# Fitting a helical minibinder to a CesT family protein

How can a helix grip a surface that mixes acidic loops, exposed backbone and hydrophobic side chains on nearby strands? Covering nonpolar groups is generally favorable, but polar groups that lose their water need new partners. This is the problem posed by a site on the Tir chaperone protein (CesT) family protein from *Caenimonas koreensis*.

Target sequence: MQTSVDLERCCANGYQPGMNTNTFQTLCEGLCDLLQEPRFELPETLEGTIAFHLNLQGVAVNFLYFPETCADHLFILTEFGAVPETDPRAIDMFKALMDANFVLPHPNPPTMSRNPVTGEMVLRCVQPFEGATSAGLLEVVRHAVAAALEWRKTFFLGPGLPSPVGPEVNASRDFA

Starting minibinder, 71 residues: GLTKEEEKKLKKEEKKLEEQIEEVEEELEEVKEDEDMDKKEKKKRIKQLERKLNALKFFLQITQAILLVFN

Folding the sequences together gives this model.
């Protein structure tokens, strides 16, 4: 695959690398306005990539735009937290996140991954610029933050231990 | 794997981001220590600088992750 071929296809489809830089800034400023927070100043980068950071209810959310490689979409990365790897259920916590990736019936589903630098689990949402609004992005973020808070509370594990082969099958044995 | 050219560009970007982070951290400390600035404006500027700092730090993590995974 040649870089020049990719650029020609982008131009033929009615867009150019970097065409959405102003759109990205406008969307992020609108998010700040909706959250009643001060607007931001875009950091300078060597490749024109830009990032915008929010913190909602103790959940970090980063918006990214890669004008050279993905001009038509922005990325929303929501930090869930690290799996406590000394926890005996750590493998089950990783499995639950991987299972969630499999069962999402969406043409462009959010994906869960691990930041290898920090160990944080991160939900990656890909959003097209076409049709995007700050209010729509805020709804995506609110759902992602809610999922992160639920994960921090439950790790998406079932309500109980022990295992199916143990003396007790679940934590509700004293119900009737 | 990364080519030598790609690795060199990523290391240059890493260094640039580290320098930008240091500059923002210095500015943030200067604003926090400014006793003559209006309290409301100071709070607004601190939040703006903290947002910029976090964005740069996250972008640095992405650059470092690429170097780590594909080295």

All structures and binding effects here are computed, not measured. Each round makes one swap in the running best binder, beginning with the starting design.

## Round 1: K47E

Q: What does reversing a charge on binder helix 2 with K47E do?

A: It is predicted to weaken binding greatly. K47 rests against target P38, whereas the variant cannot be placed reliably. Repulsion from neighboring target E37 is a plausible cause. The starting design stays.

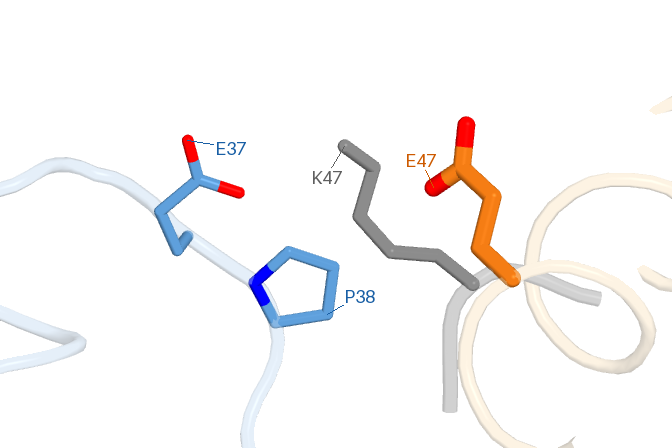
K47E near target E37 and P38, with the old side chain gray, the new one orange and target residues blue. Each close-up shows one of several predicted models, with close polar atoms joined by dashes; some don't hold up in repeat predictions, and the text doesn't count them.

## Round 2: R51M

Q: How does R51M, from charged to nonpolar on helix 2, fare?

A: Predicted affinity is higher. Arginine forms a salt bridge with target E37 and hydrogen bonds to the backbone of target P38 and H53. Methionine gives these up but still touches target E37 and F40, while binder K52 gains contact with that phenylalanine. Burying methionine may cost less than stripping water from arginine. R51M joins the running best.

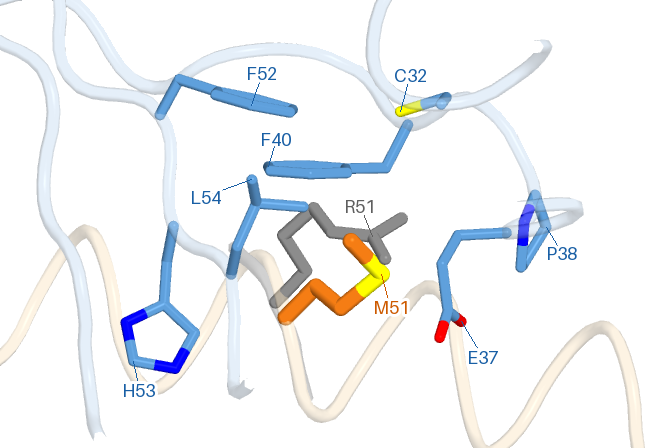
R51M among target E37, P38, F40, F52 and H53.

## Round 3: F58D

Q: What happens when F58D trades a ring on helix 2 for an acid?

A: There is a large predicted loss. F58 lies across target strand residues N62, L64 and L77, and the variant yields no trustworthy arrangement. A short, charged side chain probably suits those leucines poorly. F58 stays.

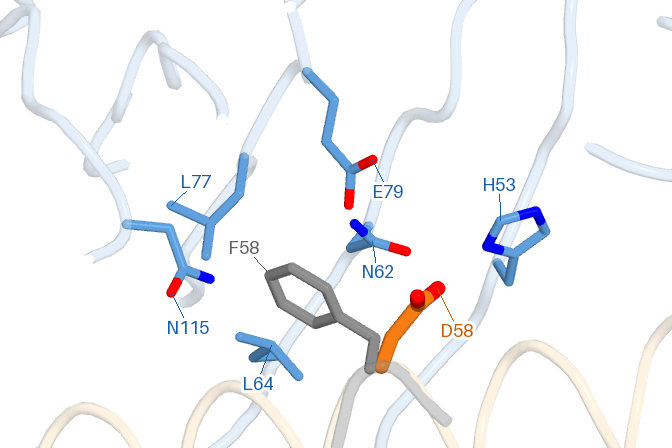
F58D facing target N62, L64, L77 and E79.

## Round 4: A55N

Q: What comes of a larger, polar side chain on helix 2, with A55N?

A: The modelled interaction gets much weaker. Alanine nestles against target P43, A51 and F52. With asparagine the binder's placement is uncertain, so crowding and a buried amide are only inferred causes. Alanine remains.

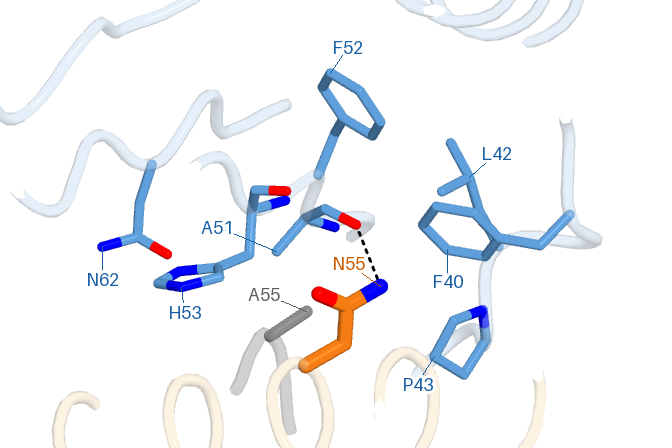
A55N beside target P43, A51 and F52.

## Round 5: F58L

Q: How does a smaller hydrophobic side chain compare, in F58L?

A: It is predicted to diminish binding. Leucine reaches target N62 and L64 but not L77. Further along helix 2, binder K47 and Q48 lose contact with target P38, and Q48 loses its hydrogen bond to the target R39 backbone. The ring's reach may help seat the helix, and F58 is kept.

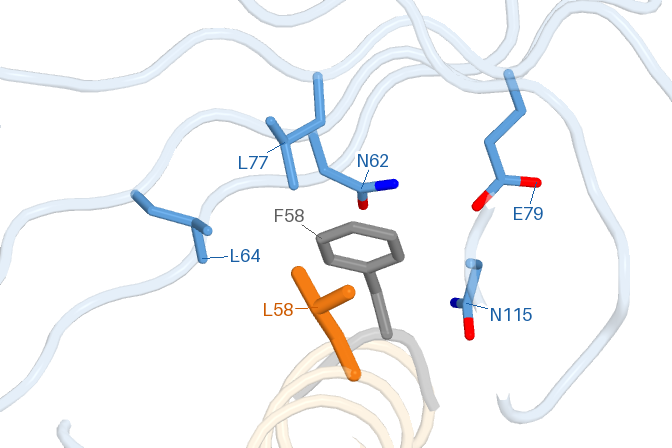
F58L with target N62, L64 and L77.

## Round 6: Q48M

Q: What follows when Q48M replaces an amide on helix 2 with a thioether?

A: Predicted affinity is lower. Both side chains touch target P38 and F40, but only glutamine donates a hydrogen bond to the backbone of target R39. That bond likely accounts for the difference, and Q48 stays.

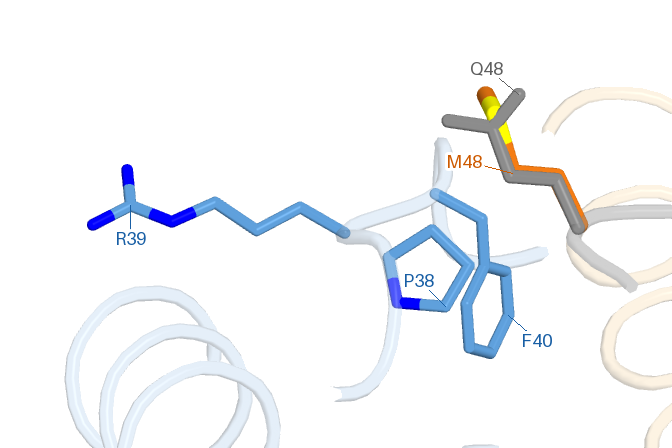
Q48M alongside target P38, R39 and F40.

## Round 7: N54Y

Q: What does an aromatic ring on helix 2 bring, with N54Y?

A: It brings a predicted loss. Tyrosine keeps asparagine's contact with target H53, adds target A60 and N62, and hydrogen bonds to target E79. Binder M51 loses touch with target E37, but the contacts do not clearly explain the result. The swap is dropped.

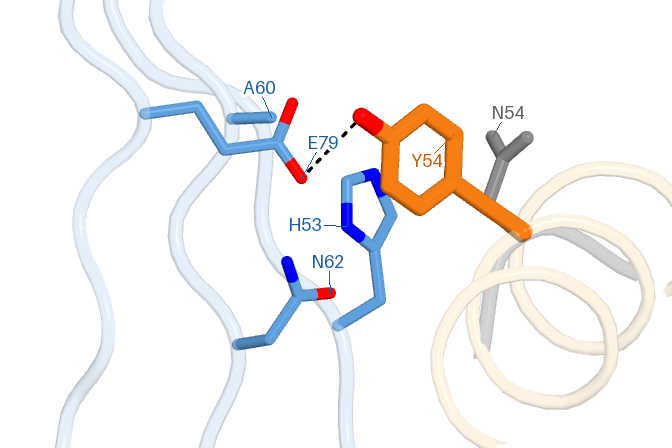
N54Y near target H53, A60, N62 and E79.

## Round 8: K16Y

Q: And what does tyrosine do on helix 1, with K16Y?

A: It is predicted to boost binding. Lysine touches target L46, while tyrosine covers target T45 too. Binder E13 gains a hydrogen bond to the target E47 backbone, although M51 loses contact with target E37. The broad ring may steady this loop against the helix. The running best now carries R51M+K16Y.

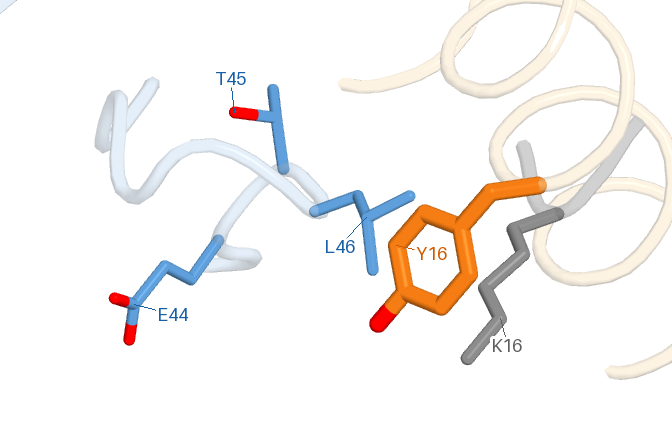
K16Y beside target E44, T45 and L46.

## Round 9: A55G

Q: What if A55G removes a methyl group from helix 2?

A: Predicted affinity is about the same. Glycine gives up alanine's snug fit and only grazes target A51, H53 and N62, while binder M51 picks up target F52, perhaps compensating. Together with A55N, this suggests that smallness matters more than the methyl itself. A55 is retained.

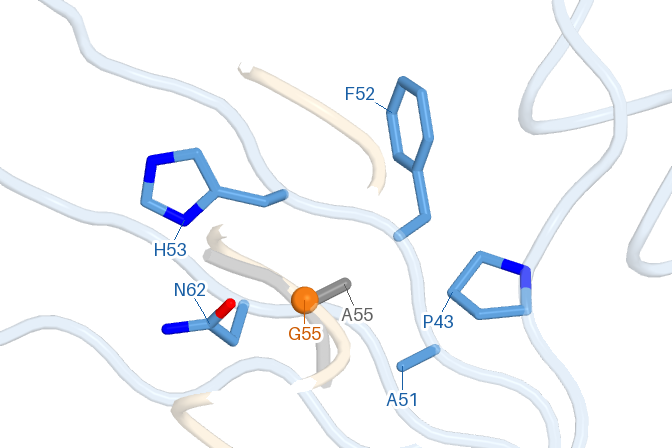
A55G with target P43, A51, F52, H53 and N62.

## Round 10: A65L

Q: How does more hydrophobic bulk late in helix 2 fare, with A65L?

A: It is predicted to diminish binding sharply. Alanine sits against target P116, and the leucine variant has no dependable modelled position. The helix may pass too close to the proline to admit a larger group. A65 stays.

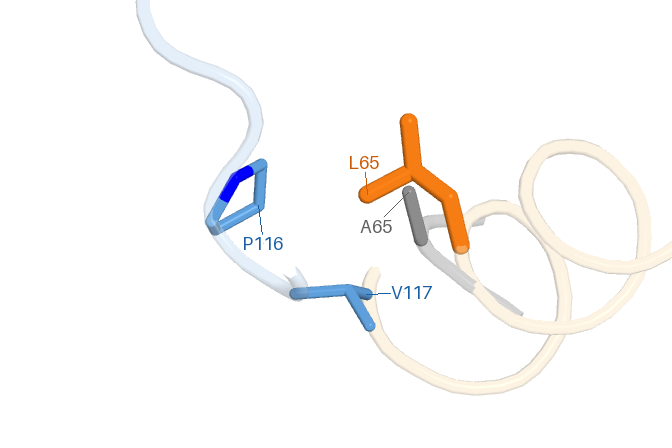
A65L near target P116 and V117.

## Round 11: E13L

Q: What happens when E13L makes an acidic position on helix 1 nonpolar?

A: Predicted affinity is far lower. Glutamate touches target T45 and L46 and hydrogen bonds to the backbone of target L46 and E47. Leucine merely brushes target L46. The lost bonds apparently outweigh both relief from target E47's like charge and a new bond from binder Y16 to the target E44 backbone. E13 remains.

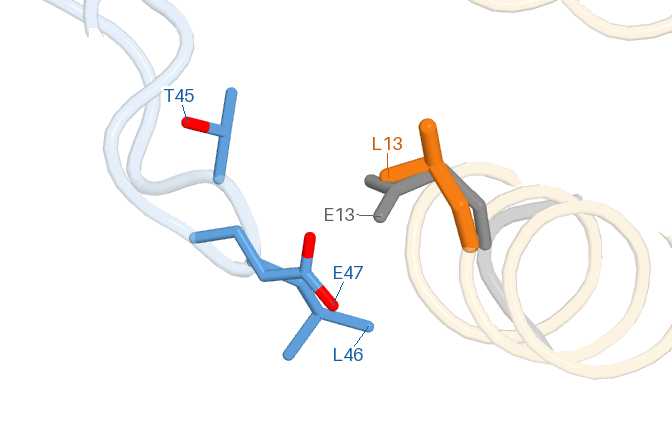
E13L facing target T45, L46 and E47.

## Round 12: V69I

Q: What does one extra carbon near the end of helix 2 do, in V69I?

A: The modelled interaction is essentially as strong as before. Either side chain meets target P116, and binder F58 loses contact with target L64 at no evident net cost. The running best keeps valine.

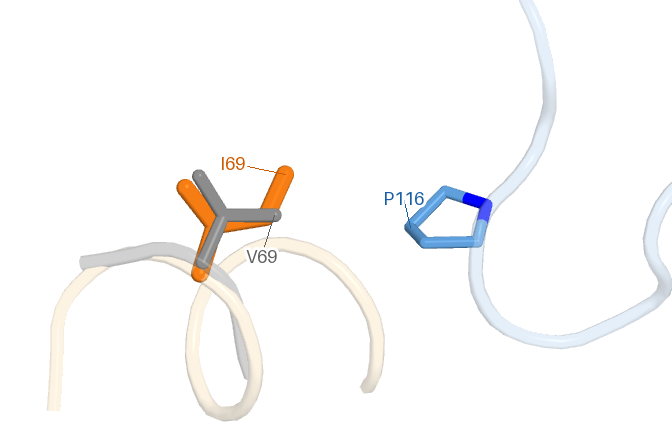
V69I next to target P116.

## Round 13: Y16Q

Q: How does a flexible amide compare with the ring on helix 1, in Y16Q?

A: The predicted loss is large. Glutamine retains target L46 but not T45. Binder E13 also loses its contact with target L46 and its hydrogen bonds to the loop backbone, suggesting that position 16 influences how its neighbor engages. Y16 stays.

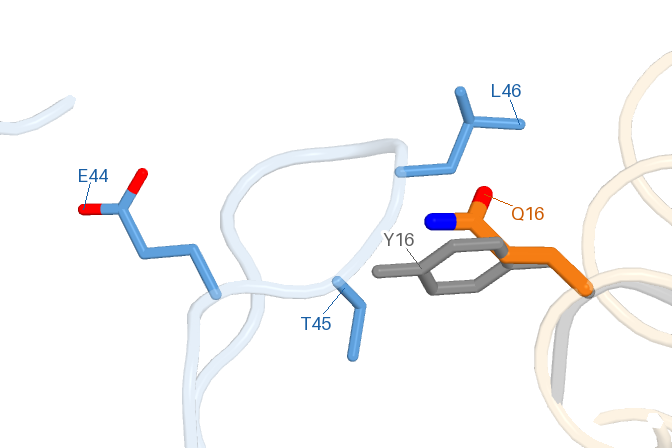
Y16Q alongside target E44, T45 and L46.

## Round 14: F59L

Q: What results when F59L trades a ring on helix 2 for a branched chain?

A: The modelled interaction gets much stronger. Phenylalanine contacts target T45, T49, L64 and F66, whereas leucine settles against target P43, E44, T45 and A51. Its shape may fit the loop better, enough to outweigh a lost salt bridge between binder K9 and target E47. F59L is carried forward.

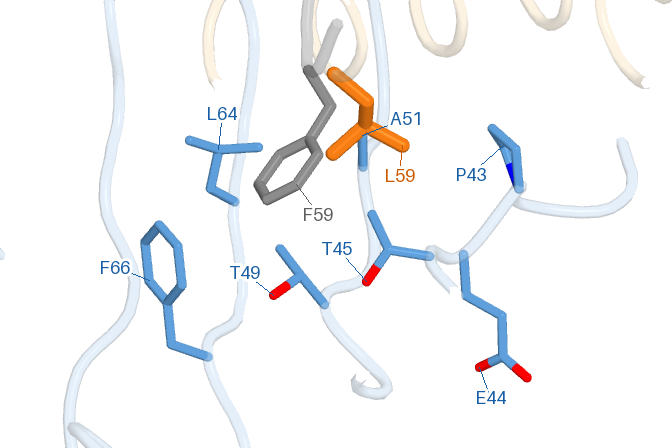
F59L among target P43, E44, T45, T49, A51, L64 and F66.

## Round 15: E13D

Q: What if E13D shortens the acid on helix 1?

A: Predicted binding holds roughly level. Aspartate keeps the hydrogen bond to the target L46 backbone but not to that of E47, and neither it nor binder Y16 touches target T45. The surviving bond may be enough. E13 is kept.

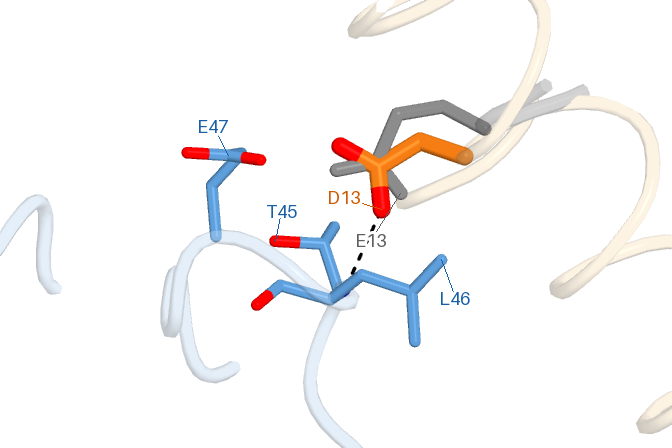
E13D near target T45, L46 and E47.

## Round 16: K47R

Q: How does a different positive group on helix 2 perform, with K47R?

A: There is no clear predicted gain or loss. Both side chains form a salt bridge with target E37 and lean on target P38. Set beside K47E, this suggests that charge matters more than exact shape. Lysine stays.

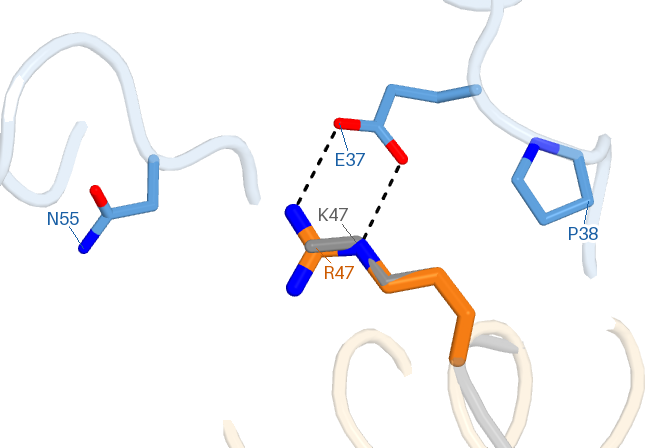
K47R beside target E37 and P38.

## What this target wants from a binder

The overall best design is K16Y+R51M+F59L, with a confidently modelled interface and far higher predicted affinity than the start.

Final sequence: GLTKEEEKKLKKEEKYLEEQIEEVEEELEEVKEDEDMDKKEKKKRIKQLEMKLNALKFLLQITQAILLVFN

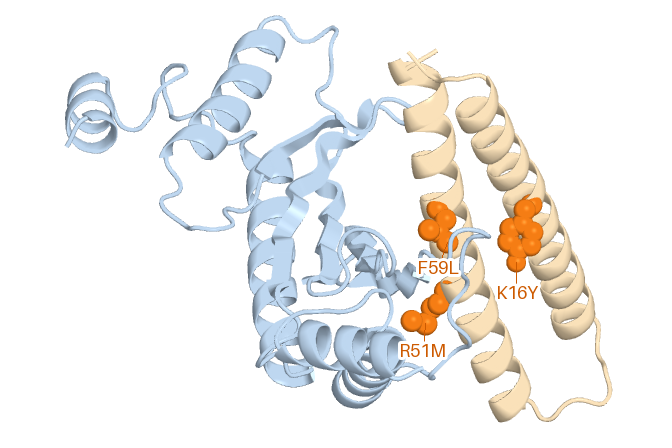
The final complex, with the target pale blue, the binder pale orange and the K16Y+R51M+F59L side chains as orange spheres.

On binder helix 1, the predictions favor tyrosine at 16, covering target T45 and L46, and glutamate or aspartate at 13 to accept hydrogen bonding from that loop's backbone.

On helix 2, they favor a positive charge at 47 near target E37, a hydrogen bond donor at 48 for the target R39 backbone, and methionine at 51 against target F40. Hydrophobic shape appears to matter position by position: phenylalanine at 58 reaches across the target's strands, while leucine at 59 fits beside its loop. Binder positions 55 and 65 do best small.

The predictions argue against acids at binder positions 47 and 58, added bulk at 54, 55 and 65, glutamine at 16, and nonpolar swaps at 13 and 48 that give up hydrogen bonds to the target's backbone.